Student: Which surface of the target, a death-on-curing family protein from an unclassified Phyllobacterium, does this 77-residue minibinder cover? Here are the sequences.

Target: MPNEPRWLPLEAVLEINEAHVADSGEYHALLSQAKLEGALMRPQNIYHYNDEYNVVTLSVTLMFAIAEAHAFEQGNKRTGFTSGLAFLSDNGFNYVGPDTVEFATHFKQVVEGQKPYDWFQAKFVEFVVPVED

Starting binder: MIRVYVALARMVARRLERIERRRPLSPEEREALDAARQFLDAVEAGDRERVRENPKAVLRAAQFVIFGPGGARRIDD

The two are predicted to dock like this:
């Protein structure tokens, strides 16, 4: 059985959102803590109850859960994507694919219903590798 | 909380070091790498004062690496 991943704390996601919206001159506001808490639990729930142990799959689950929860007034997609990458790095994985900006755009397209979720996940998995010591 | 900043700083450093093996970094890329390295050095040294000093720089470096200069707006809500 694999070791349980390190889950992102709520306050880290709040700080990520604050940084994103400050950089763009947007407004940092948490509209619903309950929605954010629910989003953060999604990967934990599929780990514990659906036996999903793949950290990359859990990261993608986290990204979309945050982006789609709409817990923040602004910056939900950016916060979700950055949070997923933080989760990967914290759990010993490294993104080695092309420019991350392109994948952030792909992520946006899936959240907006323009591209399939499974398409994004399959491409993302190809470019994530364990960090070597 | 420090754990997440460490995770982001490592992501920044790993990515920019990989890029640097192929080409020289731009000044903005160098600044981001330096910010990430300085934060990680402070954590390794146990220097709590330096760690508290620049968590914002790590977040800015992460935003730059992920979204590029001014690129965060391309991902609207």
């Amino acid at each position: 059985m694999p070791n349980e991943p390190r889950w992102l704390p709520l306050e880290a996601v709040l700080e990520i959102n604050e940084a994103h919206v400050a950089d763009s001159g947007e407004y940092h506001a948490l509209l619903s803590q309950a929605k954010l808490e629910g989003a953060l639990m999604r990967p934990q729930n599929i780990y514990h109850y659906n036996d999903e142990y793949n950290v990359v799959t859990l990261s993608v689950t986290l990204m979309f859960a945050i982006a789609e929860a709409h817990a923040f007034e602004q910056g939900n997609k950016r916060t979700g994507f950055t949070s997923g990458l933080a989760f990967l790095s914290d759990n010993g994985f490294n993104y080695v694919g092309p420019d991350t900006v392109e994948f952030a755009t792909h992520f946006k397209q899936v959240v907006e219903g323009q591209k399939p979720y499974d398409w994004f996940q399959a491409k993302f998995v190809e470019f994530v590798v364990p960090v070597e010591d | 909380m420090i754990r997440v900043y460490v995770a982001l700083a490592r992501m920044v450093a790993r990515r920019l070091e990989r890029i640097e093996r192929r080409r020289p970094l731009s000044p903005e890329e160098r600044e981001a790498l330096d910010a990430a390295r300085q934060f990680l050095d402070a954590v390794e040294a146990g220097d709590r004062e330096r760690v508290r000093e620049n968590p914002k720089a790590v977040l800015r470096a992460a935003q730059f690496v992920i979204f590029g200069p001014g690129g965060a707006r391309r991902i609207d809500d």

Tutor: It covers a mostly helical surface, with nonpolar residues such as the target's Phe81, Leu85 and Ala86 alongside polar ones such as His20, Arg78 and Asp90. The binder meets it with helices 1 and 3 and its C-terminal loop. All structures and outcomes here are predictions of the interface, with no experiment behind them. Each candidate is compared with the parent sequence, the best design so far.

Student: What does A7W do, in the binder's helix 1?

Tutor: It ranks far lower. Ala7 rests against the target's Ser89 and Asp90, with a backbone hydrogen bond to Ser89. With tryptophan, the binder cannot be placed reliably, which suggests too little room for so large a ring.

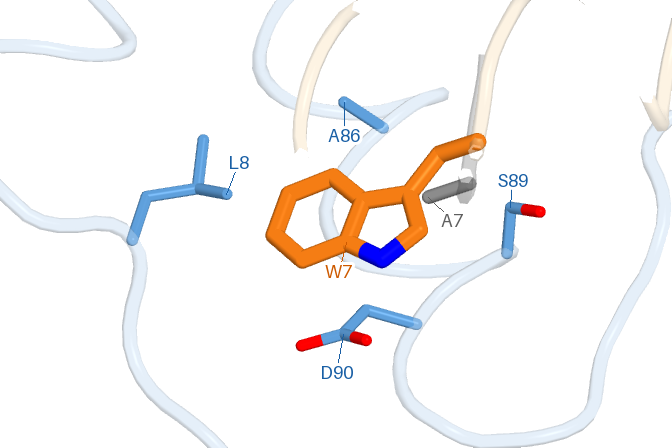
A7W near the target's Ala86, Ser89 and Asp90, with the old side chain gray, the new one orange and target residues blue. Only one of the repeated predictions is pictured each time, with dashes for its possible hydrogen bonds; the discussion ignores those that don't recur across predictions.

Student: And I66P, in helix 3?

Tutor: That mutation is computed to be unfavorable. Ile66 packs against the target's Phe81, Thr82, Leu85 and Thr100, and its backbone hydrogen-bonds to that of Val101. Proline keeps only Phe81 and Leu85. It has no backbone NH to donate, and the lost bond and packing probably outweigh gains elsewhere, including a salt bridge from the binder's Lys56 to the target's Glu18.

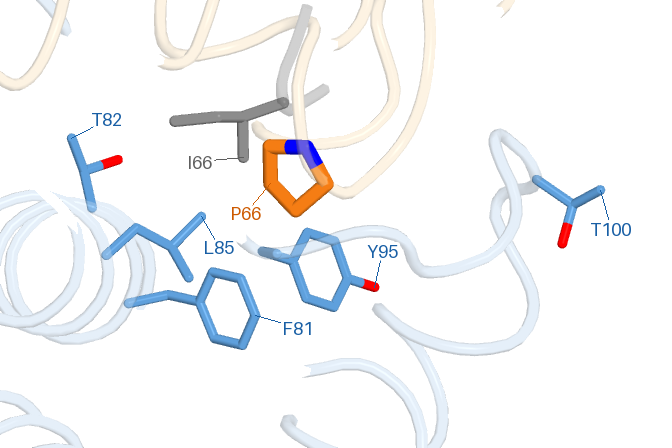
I66P with the target's Phe81, Thr82, Leu85 and Thr100.

Student: What about I66Q?

Tutor: This candidate ranks much lower, and no dependable binding arrangement emerges. Glutamine has a backbone NH yet fares worse than proline, so side-chain chemistry likely matters too. A polar amide is a poor match for the target's Phe81 and Leu85.

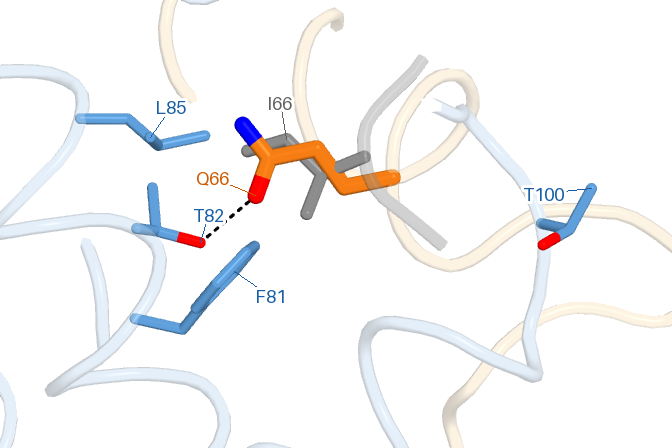
I66Q beside the target's Phe81, Thr82, Leu85 and Thr100.

Student: How does the neighboring F67D fare?

Tutor: It ranks lower. Phe67 nestles among the target's His20, Arg78, Phe81 and Ala104, while aspartate only grazes His20, Arg78 and Val101. A negative charge might seem suited to Arg78, but it apparently cannot replace the ring's broad surface.

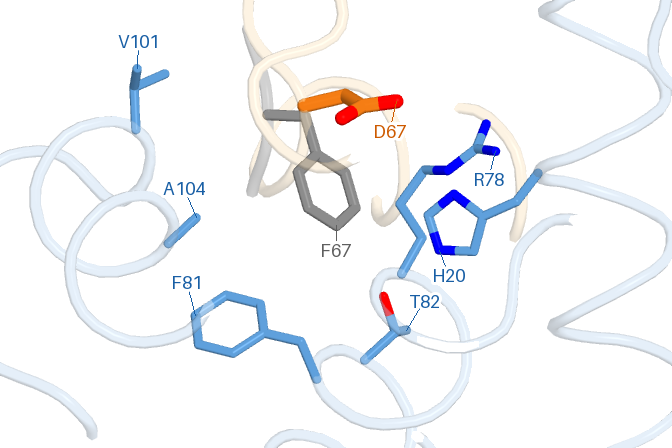
F67D among the target's His20, Arg78, Phe81 and Ala104.

Student: What happens with P55R, also in helix 3?

Tutor: The mutation is computed to be favorable and joins the parent sequence. Pro55 has no consistent contact, and arginine just brushes the target's Glu15. Elsewhere, the binder's Met11 gains packing against the target's Leu85, and its Gln63 bonds to the backbone of His20. Charge attraction or a change in the helix could help, but such a faint contact leaves the cause uncertain.

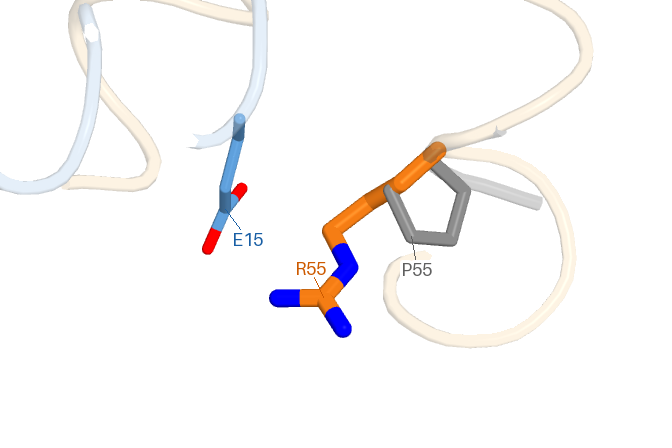
P55R and the target's Glu15.

Student: With Arg55 in place, what does F67L do?

Tutor: It ranks below the parent sequence. Of phenylalanine's partners on the target, leucine retains Arg78 but loses His20, Phe81 and Ala104. Since both aspartate and leucine fall short, the site seems to need an aromatic ring's size and shape as well as nonpolar character.

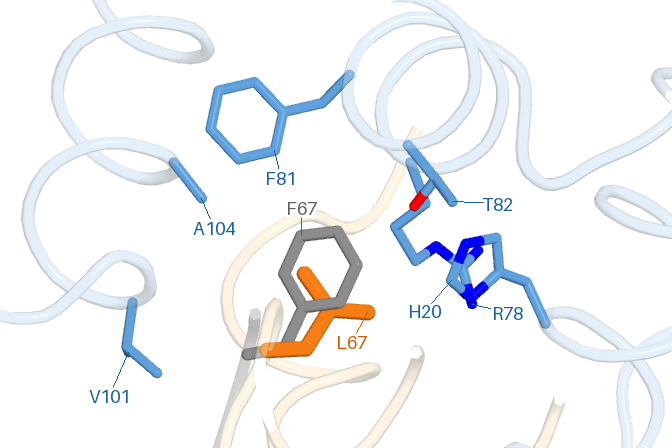
F67L with the target's His20, Arg78, Phe81 and Ala104.

Student: And A7S?

Tutor: The computed effect is unfavorable. Serine keeps alanine's contacts with the target's Ser89 and Asp90 and adds hydrogen bonding to Asp90. However, the binder's Val4 loses the target's Pro9, and its Arg18 loses a bond to the backbone of Val96. The new bonding may not repay the cost of taking a hydroxyl out of water, and both serine and tryptophan may crowd a spot that fits alanine.

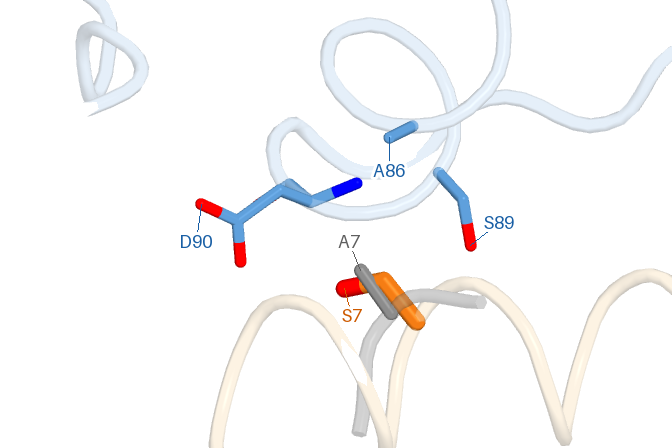
A7S beside the target's Ala86, Ser89 and Asp90.

Student: What about I75R, in the C-terminal loop?

Tutor: It ranks lower. Ile75 lies against the target's Lys77, Arg78, Ala104 and Lys108, whereas arginine leaves them and makes only glancing contact with Glu26. Isoleucine can pack on the hydrocarbon stems of those basic residues, while another positive charge is probably repelled.

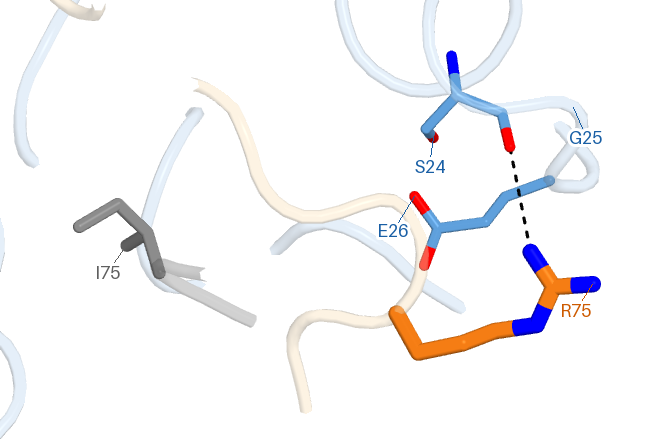
I75R, with the old binder laid onto the new pose, near the target's Ser24, Gly25 and Glu26.

Student: How does R3A compare, in helix 1?

Tutor: Its rank is about the same, so Arg3 stays for this round. Arginine forms a salt bridge with the target's Asp90, bonds to the backbone of Trp7 and packs against the like-charged Arg6. Alanine hardly reaches Arg6 or Asp90. Lost attraction and relieved repulsion may roughly cancel.

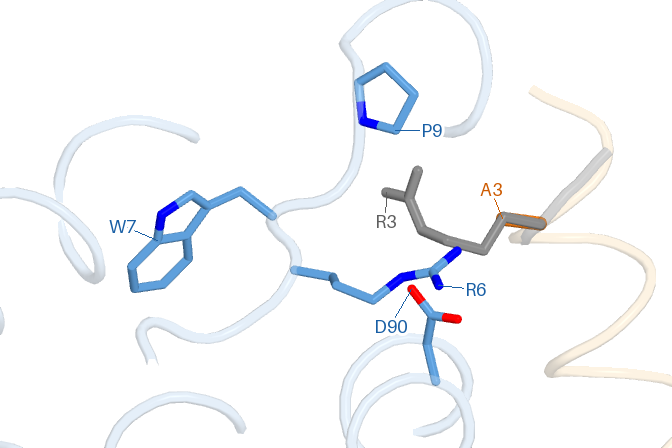
R3A with the target's Arg6, Trp7 and Asp90.

Student: And M1Q, at the N-terminus?

Tutor: It is computed to be neutral and is not kept. Met1 lies over the target's Glu11, Ala12 and Glu15, while glutamine only skims Glu15. The packing of this terminal residue seems dispensable.

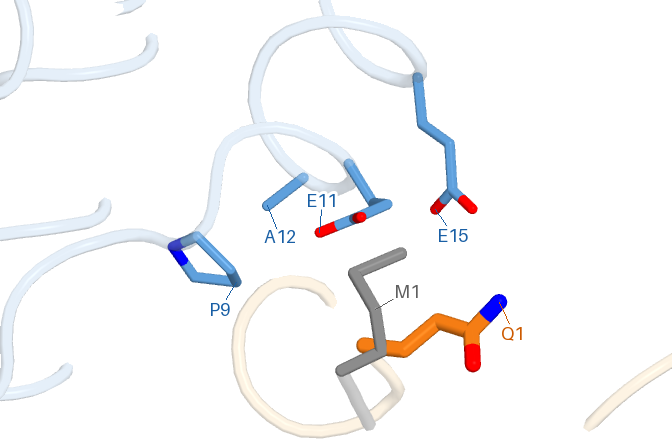
M1Q near the target's Glu11, Ala12 and Glu15.

Student: What does R18K do, further along helix 1?

Tutor: The ranking hardly moves, and arginine remains. Arg18 packs against the target's Val96 and bonds to its backbone, whereas lysine makes only light contact. That bond also disappears with mutations elsewhere, so it is probably marginal.

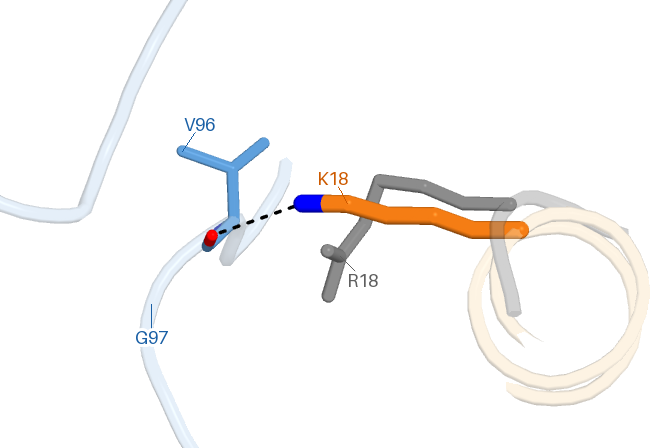
R18K next to the target's Val96 and Gly97.

Student: How about L8F, in the same helix?

Tutor: This candidate ranks lower. The binder's Leu8 packs against the target's Ala86, and phenylalanine reaches Ile16 and Thr82 as well. But the binder's Arg3, Val4 and Met11 lose contacts with the target's Trp7, Pro9 and Leu85, respectively. The larger ring may gain its contacts by nudging the helix out of position.

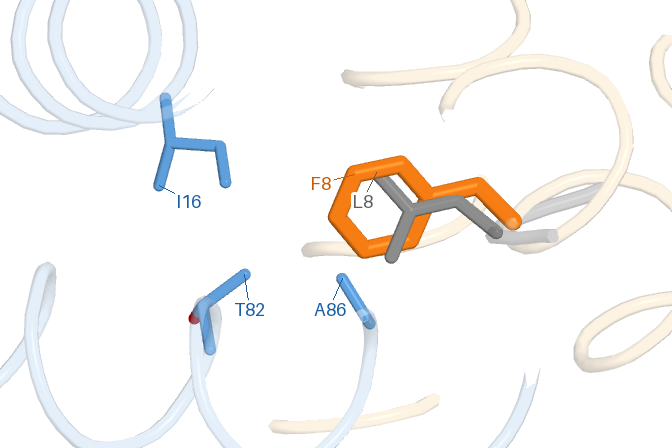
L8F among the target's Ile16, Thr82 and Ala86.

Student: And L8N?

Tutor: It is computed to be strongly unfavorable. In place of leucine's packing on the target's Ala86, asparagine scarcely meets Thr82 or Ala86. The binder's Val4 and Met11 again lose packing, and its Ile75 loses the target's Lys108. Taken with phenylalanine, this suggests that the position needs a nonpolar side chain of moderate size.

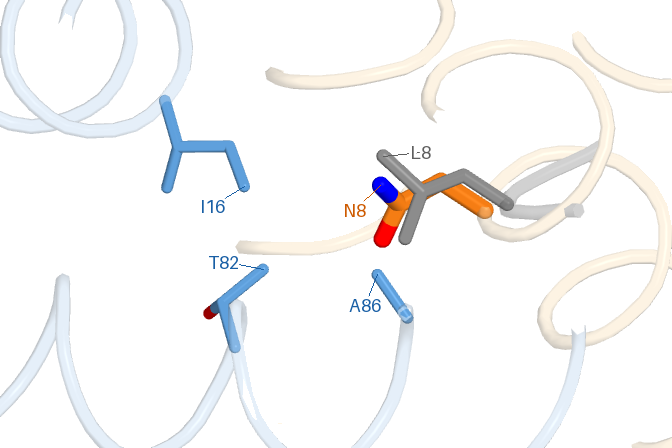
L8N with the target's Ile16, Thr82 and Ala86.

Student: What happens with A72G, in the C-terminal loop?

Tutor: It ranks higher, so Gly72 joins Arg55 in the parent sequence. Alanine and glycine both sit just within reach of the target's Arg78. Further along, the binder's Asp76 gains packing on Lys77 and hydrogen bonds to the target's backbone at Asn76 and Arg78, although the binder's Arg18, Gln63 and Ile75 lose some contacts. Glycine allows more backbone angles, which may help the loop settle.

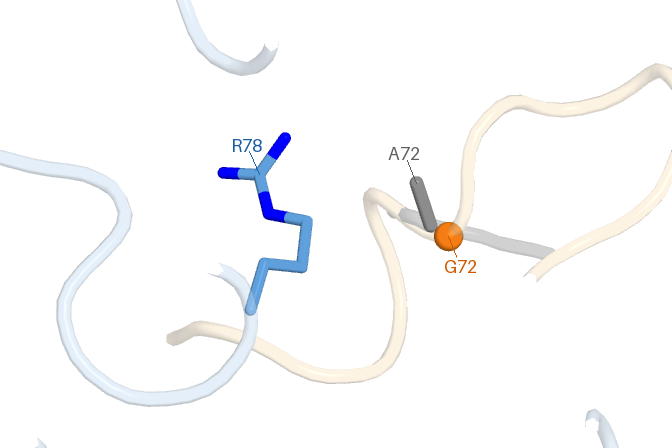
A72G near the target's Arg78.

Student: What about K56R, in helix 3?

Tutor: The computed ranking is essentially unchanged, and Lys56 stays. Neither side chain holds a lasting contact with the target, and the positive charge is preserved, so little effect is expected.

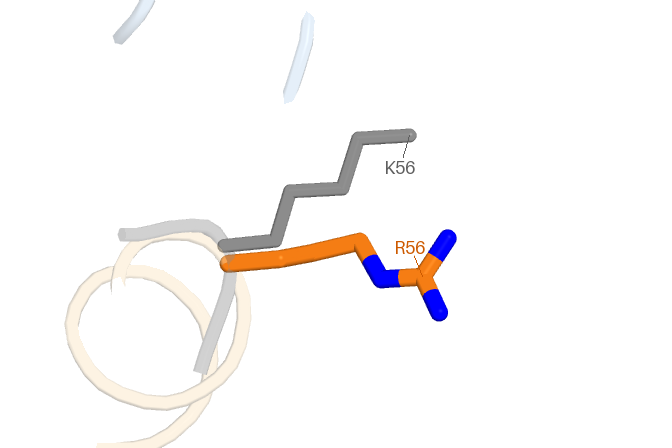
K56R, with no target residue close enough to be drawn.

Student: And G71P, in the loop?

Tutor: That is computed to be unfavorable. Gly71 lightly touches the target's Asp23 and Arg78, and proline has no regular partner. The binder's Ile75 regains the target's Lys108, but its Arg73 loses Ser24, its Arg74 loses a backbone bond to Lys108, and its Asp76 loses packing on Arg78. Proline's rigidity probably redirects the loop.

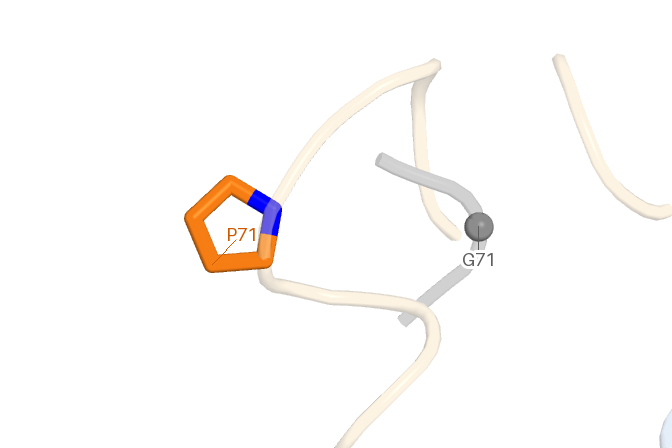
G71P, with the old binder laid onto the new pose and no target residue close enough to be drawn.

Student: What does R3Q do?

Tutor: It ranks about level with the parent sequence and is not adopted. Glutamine still packs on the target's Arg6, replaces the Asp90 salt bridge with a hydrogen bond, and loses the Trp7 bond and the packing on Asp90. As with alanine, removing the charge is not enough to raise the rank.

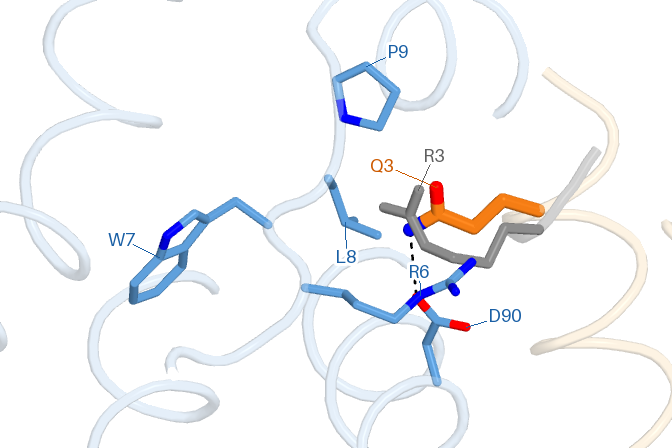
R3Q beside the target's Arg6, Trp7 and Asp90.

Student: And R3H?

Tutor: This mutation is computed to be favorable and is kept. Histidine also gives up the salt bridge and the Trp7 bond, but it packs against both Arg6 and Asp90 of the target and hydrogen-bonds to Asp90. Being mostly uncharged, it plausibly avoids repulsion from Arg6 while keeping more packing than alanine or glutamine.

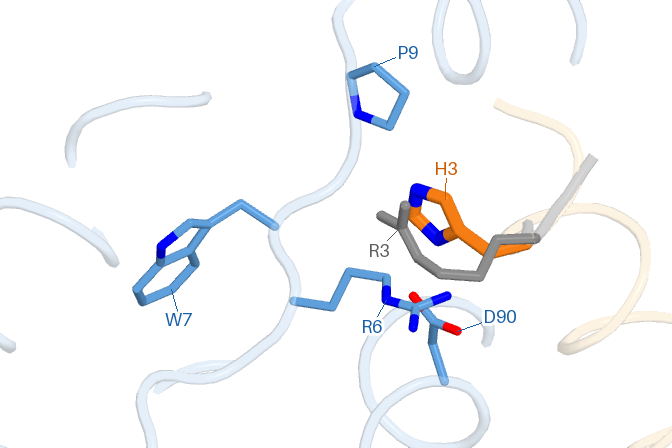
R3H with the target's Arg6, Trp7 and Asp90.

Student: Which design is best overall?

Tutor: The one carrying P55R, A72G and R3H. It ranks far above the starting binder, and its interface is predicted with confidence.

Final binder: MIHVYVALARMVARRLERIERRRPLSPEEREALDAARQFLDAVEAGDRERVRENRKAVLRAAQFVIFGPGGGRRIDD

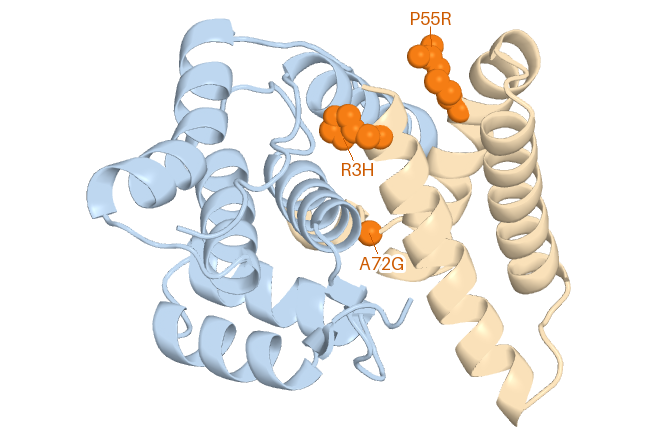
The whole final complex, with the target pale blue, the binder pale orange and side chains that differ from the start as orange spheres.

Student: So what does this target want from a binder?

Tutor: The predictions favor closely fitted nonpolar residues on the binder: small Ala7 against the target's Ser89 and Asp90, medium-sized Leu8 on Ala86, Ile66 over Phe81 and Leu85 with its backbone bond to Val101, aromatic Phe67 among His20, Arg78 and Phe81, and Ile75 along Lys77 and Arg78.

Around these, they favor histidine at binder position 3, arginine at 55, and flexible glycines at 71 and 72, while positions 1, 18 and 56 tolerate the mutations tried. They argue against extra bulk at 7 or 8, polar or charged replacements for the fitted nonpolar residues, a smaller side chain at 67, and proline at 66 or 71.